Interviewer: The target is the protein component of ribonuclease P from Cyanophyceae: MALPKANRLKSRHDFQAVFREGLRRNSSHFTLRALKPSSAKKSSLDTAAKTQPADDVQDIPSTLIGVSISTKVSKRAVVRNRIKRQITAAMQQLLPRLAPGWKLVVIVKPTAAESKCGSQQFLQELEQLLAQTEVLHGHS

The starting design is a 94-residue minibinder: SDFFDFFFEDDEELIEGILDFLQRAKRSGETDLDEIANKMRKLLEQALGDEEAARFLSFVAFFVYPYLDNPYKQSEEDLREILEFALDQVRDDN

The two are predicted to dock like this:
């Protein structure tokens, strides 16, 4: 399972911003770096804008997610790719509960390759890790 | 002190070598940024090749200078994570 394209963090600038300004939280198998949406810069639409209709929706951008996994986790690409797929599948299930506008990088720790962790275990751990930040916005 | 054998362990040795170099530069108080950048570039070109080294440096220089200049802006553990990420990005296996 892959994340939708709209949720994939790809830009070098975005990655640099996450590593420079994002907050950092740890769990057993991951480190999360999470960058809040930029403060609402005055979208200052003062009356100038004509009517509002159409463009209104603007657009809180989708939350973007990237995964980082180094060869320290496993020297075998098959293993690293499997772990990456498990993480992206978990994040895809969590997407409806994420606040928009965040930029997230999930950094995999070597412990993720040593245990026989399944996708459900990673999902639970990622949910708990995200809950330590404002990004997980529960509909409740 | 050659970096030419980059089997799997060499990525970790490369990162530790970079960190050791930066720690020494920070400790000595030498912050001639051109010298530091040139030395890092030579290490990386031997380890990765010219184009990969350039891409690596263009990403990490943004973090190396704050680490050297102000220890409260960039911790060593944060820098290690950043270096590991940048190396993963430039080792695209297609």
């Amino acid at each position: 399972m892959a994340l939708p394209k709209a949720n994939r963090l790809k830009s070098r600038h975005d990655f640099q911003a996450v590593f420079r300004e994002g907050l950092r939280r740890n769990s057993s198998h991951f480190t999360l770096r999470a960058l809040k949406p930029s403060s609402a810069k005055k979208s200052s639409l003062d009356t100038a804008a004509k009517t509002q209709p159409a463009d209104d929706v603007q657009d809180i951008p989708s939350t973007l997610i990237g995964v980082s996994i180094s060869t320290k986790v496993s020297k075998r690409a098959v293993v690293r790719n499997r772990i990456k797929r498990q993480i992206t599948a978990a994040m895809q299930q969590l997407l409806p509960r994420l606040a928009p506008g965040w930029k997230l990088v999930v950094i995999v720790k070597p412990t993720a390759a040593e245990s026989k962790c399944g996708s459900q275990q990673f999902l639970q751990e990622l949910e708990q890790l995200l809950a330590q930040t404002e990004v997980l916005h529960g509909h409740s | 002190s050659d970096f030419f054998d980059f089997f799997f362990e060499d990525d970790e040795e490369l990162i530790e070598g970079i960190l050791d170099f930066l720690q020494r530069a920070k400790r000595s108080g030498e912050t001639d940024l051109d010298e530091i950048a040139n030395k890092m570039r030579k290490l990386l070109e031997q380890a990765l090749g010219d184009e990969e080294a350039a891409r690596f440096l263009s990403f990490v220089a943004f973090f190396v200078y704050p680490y050297l200049d102000n220890p409260y802006k960039q911790s060593e553990e944060d820098l290690r994570e950043i270096l590991e990420f940048a190396l993963d990005q430039v080792r695209d296996d297609n």

How does it sit?

Designer: Mainly on its third and fourth helices. The binder's Phe59, Phe62, Phe63, Ile82 and Phe85 cover a target helix bearing Phe15, Gln16 and Phe19, while its acidic residues pair with the target's Arg24, Arg33 and Lys72. All structures and binding effects here are a model's predictions, plausible but unmeasured.

Interviewer: The first step is Glu12Gly, in helix 1, where the glutamate rests against the target's Lys72. What happens?

Designer: Predicted binding is essentially unchanged. Glycine hardly reaches Lys72, so that contact probably contributes little. The starting design remains the incumbent.

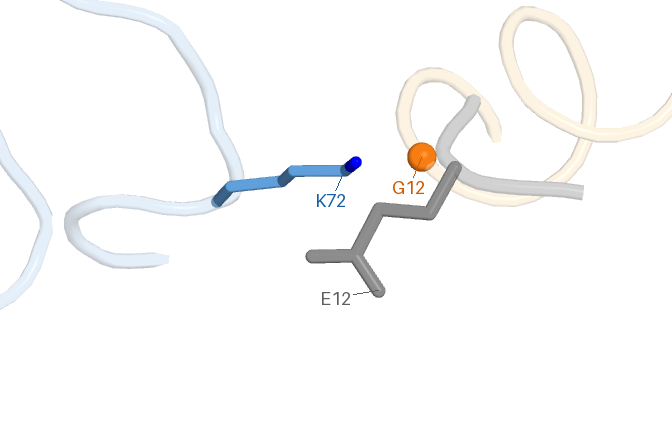
Glu12Gly beside the target's Lys72, with the old side chain gray, the new one orange and target residues blue. In every panel, a dashed line is a polar contact in that particular model; the text counts only contacts that most of the models share.

Interviewer: And Phe62Tyr? This helix 3 ring lies against the target's Gln16 and Arg20.

Designer: It ranks about level and isn't kept. Tyrosine retains both contacts and hydrogen-bonds to Arg20, with no evident benefit.

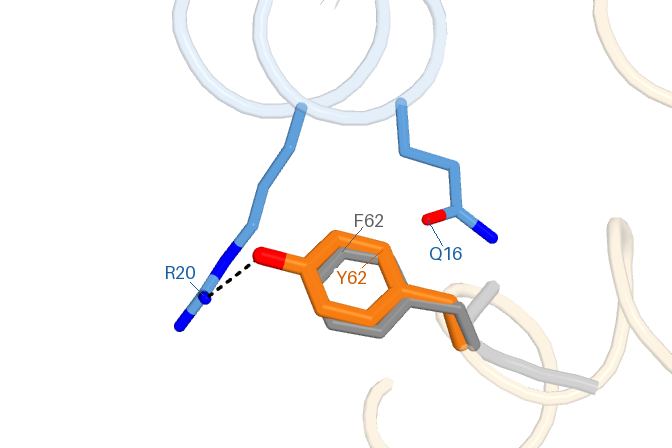
Phe62Tyr with the target's Gln16 and Arg20.

Interviewer: Phe59, in the same helix, touches the target's Arg12, Phe15 and Gln16, with a backbone hydrogen bond to Gln16. What about Phe59Pro?

Designer: Predicted affinity decreases sharply, and the model finds no reliable placement. Proline probably can't replace the ring's packing and may distort the helix.

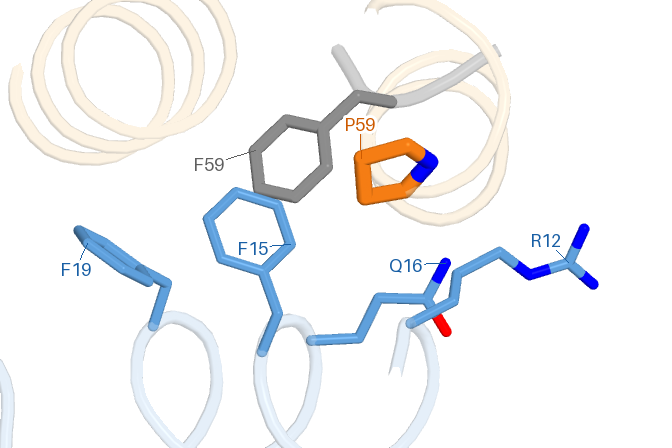
Phe59Pro near the target's Arg12, Phe15, Gln16 and Phe19.

Interviewer: Next is Arg80Tyr+Phe85Tyr, in helix 4. Arg80 grazes the target's Lys72, and Phe85 sits on its Phe15, Phe19 and Ser68.

Designer: The pair comes out far behind in the prediction, with no dependable pose. Burying a hydroxyl at 85 could be costly, but the two edits can't be separated.

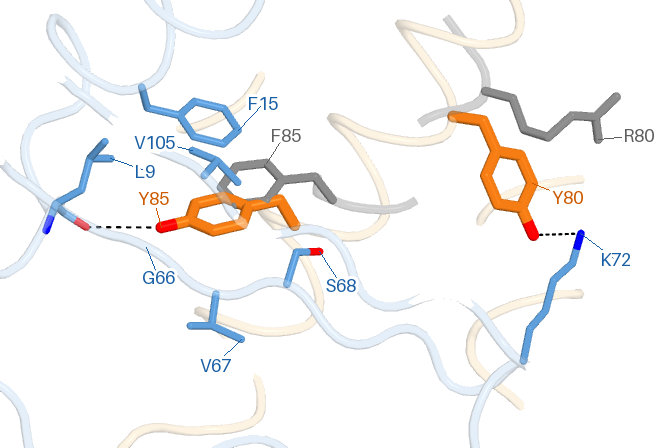
Arg80Tyr+Phe85Tyr with target residues including Phe15, Ser68 and Lys72.

Interviewer: What of Glu12Gln+Asp88Gln? Glu12 leans on the target's Lys72, and Asp88, in helix 4, just brushes its Ile69.

Designer: Predicted binding is improved, making this the incumbent. Gln12 keeps the Lys72 contact and Gln88 skims Ile69 and Ser70, while two salt bridges to the target's Arg33 disappear. Those contacts don't explain the gain.

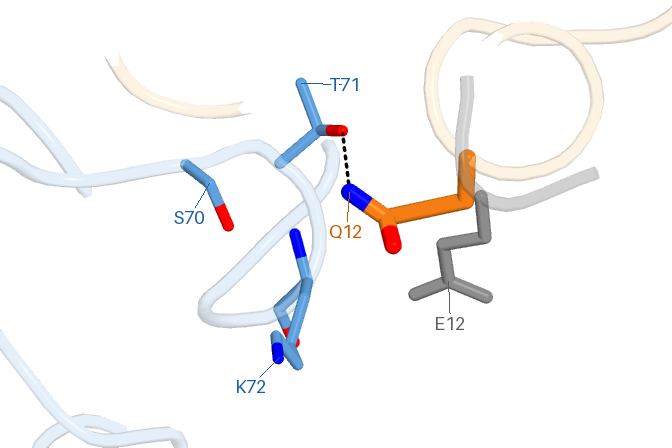
Glu12Gln with the target's Ser70, Thr71 and Lys72.

Interviewer: Then Phe62Pro. Here Phe62 touches the target's Gln16 and Arg20, with a backbone hydrogen bond to Arg20.

Designer: It ranks higher and is carried forward. Proline only grazes Gln16, but the binder's Glu81 regains its bridge to the target's Arg33. The ring seems dispensable, and proline may subtly change how the helices sit.

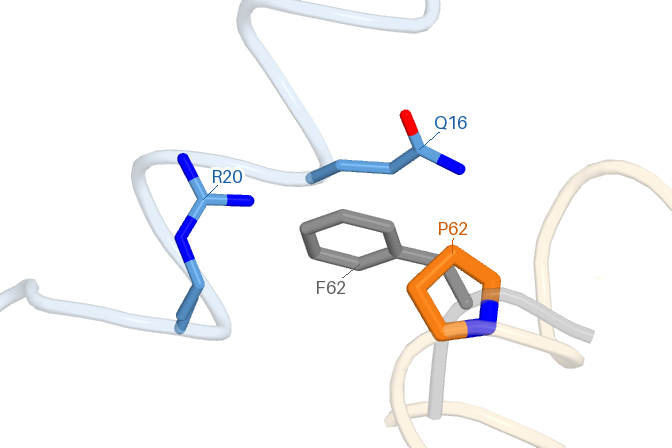
Phe62Pro beside the target's Gln16 and Arg20.

Interviewer: How about Arg55Lys+Glu81Arg? Arg55, in helix 3, has no lasting target contact. Glu81, in helix 4, bridges to the target's Arg24 and Arg33.

Designer: It is predicted to bind much worse, and its placement is uncertain. A positive charge facing two arginines is the likely problem, though that edit isn't tested alone.

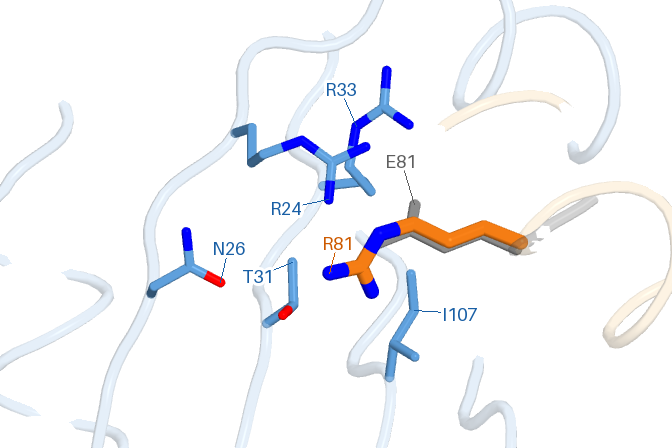
Glu81Arg laid onto the earlier design's pose, near the target's Arg24 and Arg33.

Interviewer: And Arg55Lys+Phe85Arg, replacing that same unengaged arginine and the ring on the target's Phe15, Phe19 and Ser68?

Designer: It ranks far lower, without a trustworthy pose. A charge presumably suits that greasy patch poorly, although Lys55 could contribute to both of these losses.

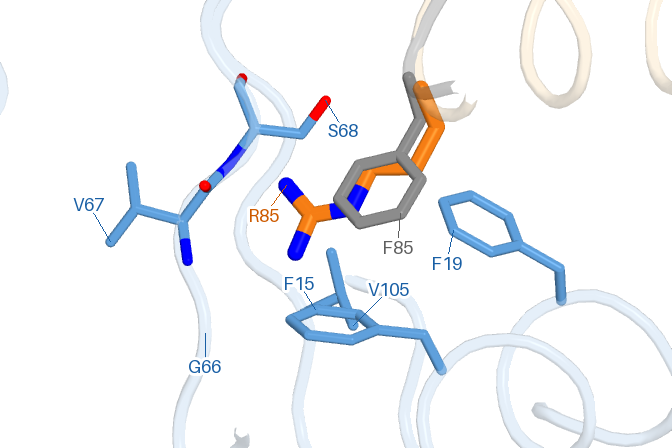
Phe85Arg laid onto the earlier design's pose, by the target's Phe15, Phe19 and Ser68.

Interviewer: Gln88 lightly touches the target's Ile69, Ser70, Thr71 and Arg80. What does Gln88Leu do?

Designer: Predicted affinity decreases. Leucine skims Ser68, Ile69 and Ser70. The binder's Gln12 gains a hydrogen bond, but its Asp11 leaves the target's Thr71 and its Glu81 loses Arg33. This strand edge may prefer an amide that can hydrogen-bond.

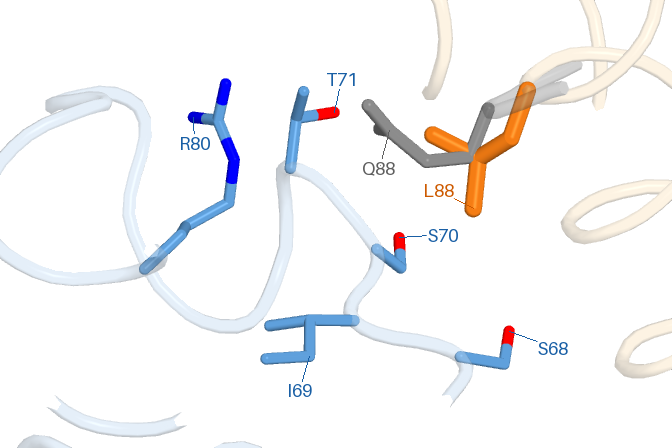
Gln88Leu along the target's Ser68, Ile69 and Ser70.

Interviewer: Now Ser58Thr+Phe59Ile+Phe85Asn. Ser58 has a backbone hydrogen bond with the target's Gln16, and both phenylalanines contact its Phe15 and Phe19.

Designer: Predicted binding is greatly reduced, and no convincing complex emerges. Losing two rings probably strips the hydrophobic core, though no single edit can be blamed.

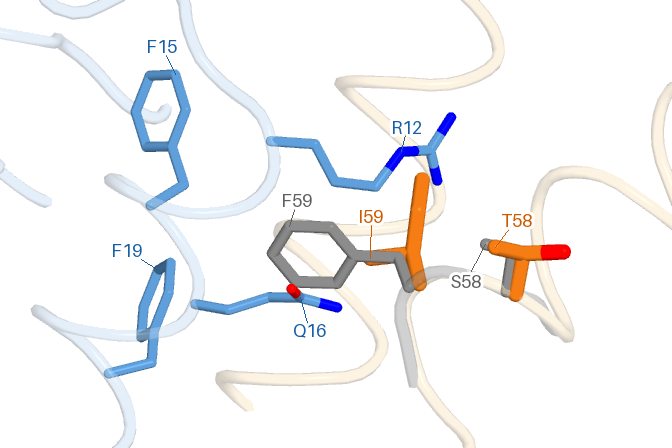
Ser58Thr and Phe59Ile laid onto the earlier design's pose, near the target's Arg12, Phe15, Gln16 and Phe19.

Interviewer: What about Glu81Phe, at the acid that pairs with the target's Arg24 and Arg33?

Designer: That comes out far behind in the prediction, with the docking unresolved. A bulky, uncharged ring likely fits badly beside those arginines.

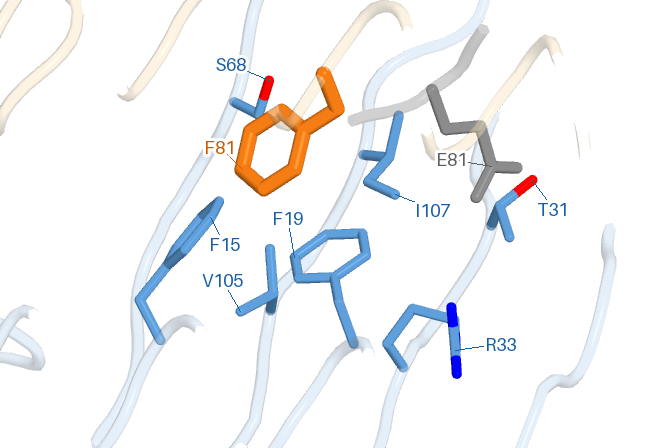
Glu81Phe with target residues including Phe19, Arg33 and Ile107.

Interviewer: Gln12Glu restores the starting residue where glutamine touches the target's Lys72. How does it fare?

Designer: Predicted affinity falls steeply. The pose shifts, putting Glu12 against the target's Thr71 and Lys75. The binder's Phe59 loses its packing on Gln16 and Phe19, and its Arg80 approaches the like-charged Lys72. Since glycine earlier matched glutamate, glutamine may offer something neither does, perhaps an amide that steadies the pose.

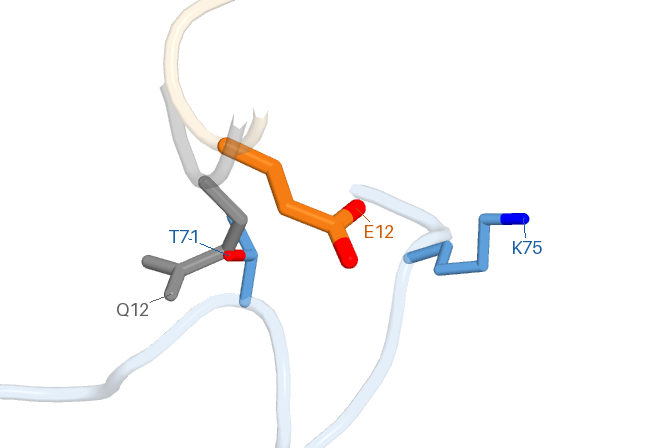
Gln12Glu by the target's Thr71 and Lys75, with the old binder laid onto the new pose.

Interviewer: Consider Phe59Tyr+Glu81Asp+Asp92Glu. Phe59 covers the target's Arg12, Phe15, Gln16 and Phe19, Glu81 bridges to its Arg24 and Arg33, and Asp92, in helix 4, has no steady partner.

Designer: This is predicted to bind better and becomes the incumbent. Tyr59 stays on Arg12 and Phe15 and hydrogen-bonds to the backbone of the target's Lys10. Asp81 trades the bridges for contact with its Ile107, and Glu92 pairs with its Lys84, although the binder's Glu84 loses a bridge to Lys72. The hydroxyl and the longer acid may both help, but neither is isolated.

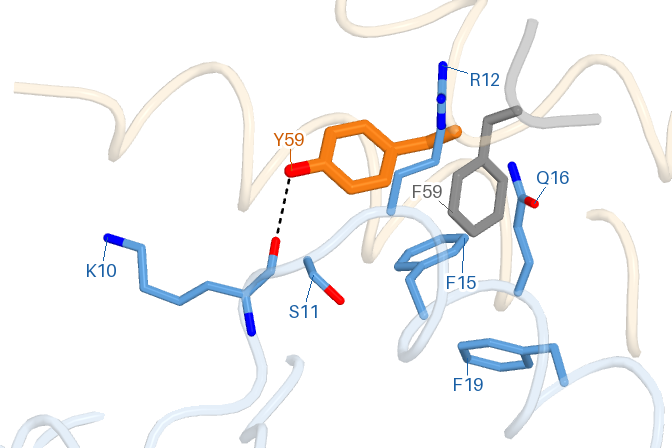
Phe59Tyr with target residues including Lys10, Arg12 and Phe15.

Interviewer: And Gln74Leu+Gln89Tyr? Gln74 is in a loop with no regular target contact. Gln89, in helix 4, hydrogen-bonds to the backbone of the target's Leu9.

Designer: The pair ranks lower. Leu74 stays unengaged, while Tyr89 keeps the bond and packs against Leu9, Lys10 and Phe15. However, the binder's Glu84 loses its hydrogen bonds to the target's Thr71, so added contact here may cost contact elsewhere.

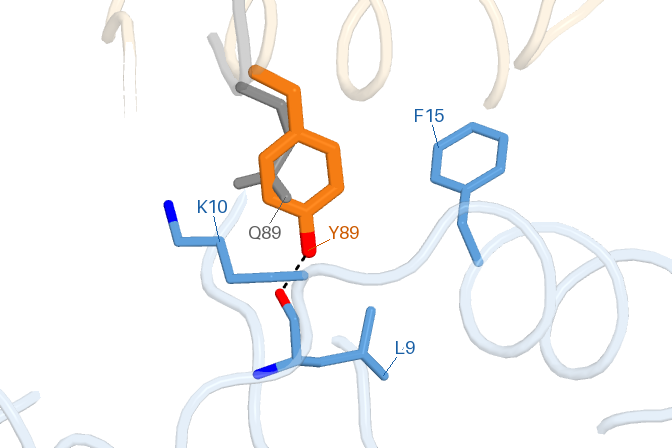
Gln89Tyr beside the target's Leu9, Lys10 and Phe15.

Interviewer: Ile82, in helix 4, nestles against the target's Phe15 and Phe19. What follows from Ile82Tyr?

Designer: Predicted binding is reduced. Tyrosine keeps both contacts and hydrogen-bonds to the target's Gln16, but the pose moves and the binder's Gln12 loses its packing on Thr71 and Lys75. The ring is probably too large.

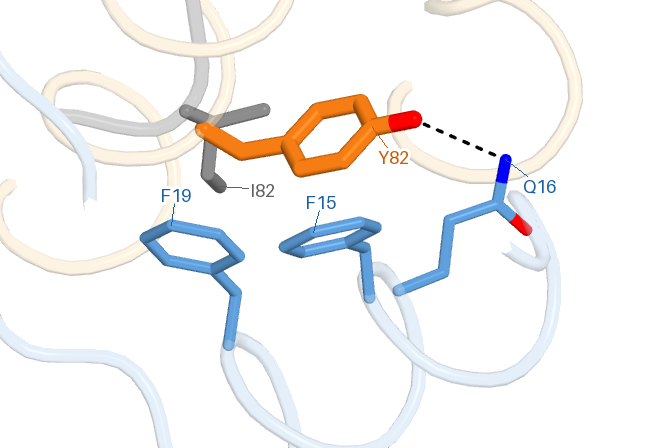
Ile82Tyr with the target's Phe15, Gln16 and Phe19.

Interviewer: Take Ile15Met+Phe63Val+Gln89Arg. Ile15, in helix 1, grazes the target's Thr71. Phe63, in helix 3, covers its Gln16, Phe19 and Arg20, and Gln89 bonds to its Leu9 backbone.

Designer: It is predicted to bind far worse. Met15 makes no steady contact, Val63 keeps only Arg20, and Arg89 merely brushes Phe15. Tyr59's bond to the target's Lys10 also goes. Lost packing and lost backbone bonds could each contribute.

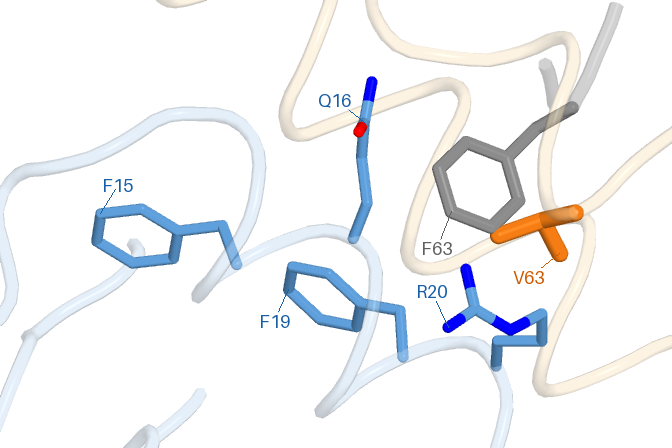
Phe63Val near the target's Phe15, Gln16, Phe19 and Arg20.

Interviewer: And Leu19Val, in helix 1, where leucine has no consistent contact with the target?

Designer: It comes out behind in the prediction. Valine makes none either, yet the binder's Gln12 and Glu84 lose contacts with the target's Thr71. A smaller residue that is less suited to helices may unsettle the binder's own packing.

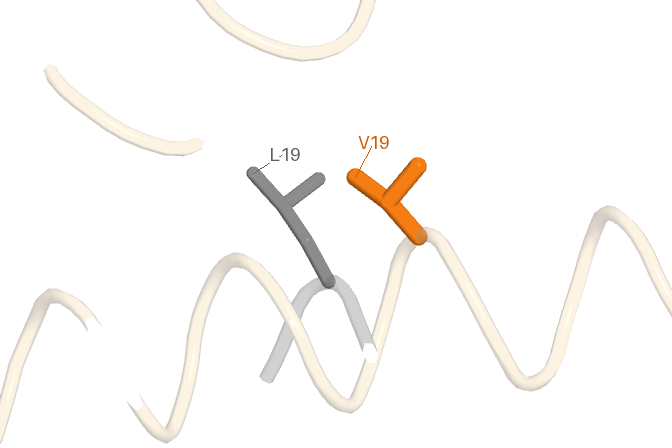
Leu19Val, with no target residue close enough to be drawn.

Interviewer: Which design is best overall?

Designer: The one carrying Glu12Gln+Phe59Tyr+Phe62Pro+Glu81Asp+Asp88Gln+Asp92Glu. It ranks far higher than the start, with a confidently predicted interface: SDFFDFFFEDDQELIEGILDFLQRAKRSGETDLDEIANKMRKLLEQALGDEEAARFLSYVAPFVYPYLDNPYKQSEEDLRDILEFALQQVREDN

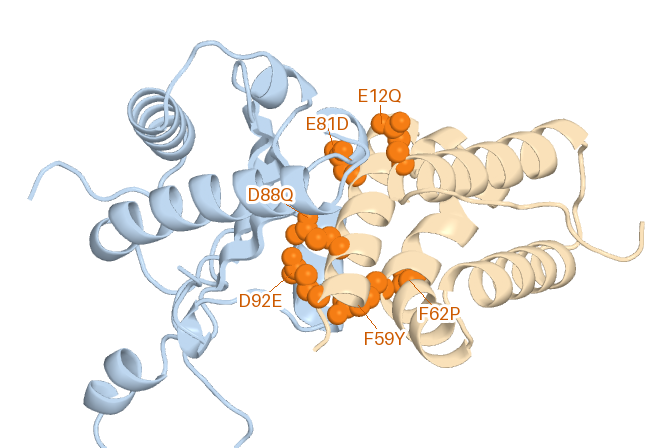
The final complex, with the target pale blue, the binder pale orange and side chains that differ from the start as orange spheres.

Interviewer: So what does this target want from a binder?

Designer: The predictions favor a snug hydrophobic core over the target's Phe15 and Phe19, with aromatic rings at binder positions 59, 63 and 85 and isoleucine at 82. The evidence for 63 and 85 comes only from combined edits. Position 62 does better with proline than with an aromatic ring.

Around that core, they favor hydrogen bonds to the target's backbone: Tyr59 to Lys10, Gln89 to Leu9, Gln88 to Val67 and Ile69, and Gln12 and Glu84 to Thr71. Acids complement the basic rim, with the binder's Asp11 meeting Arg80, Asp78 meeting Arg24 and Arg33, and Glu92 meeting Lys84. Position 81 also does best as an acid, even without a salt bridge.

They disfavor proline at 59, large uncharged or positive residues at 81, extra bulk at 82, leucine at 88, a return to glutamate at 12, and valine in place of the supporting Leu19. An extra contact seems to offer little if it disturbs the rest of the interface.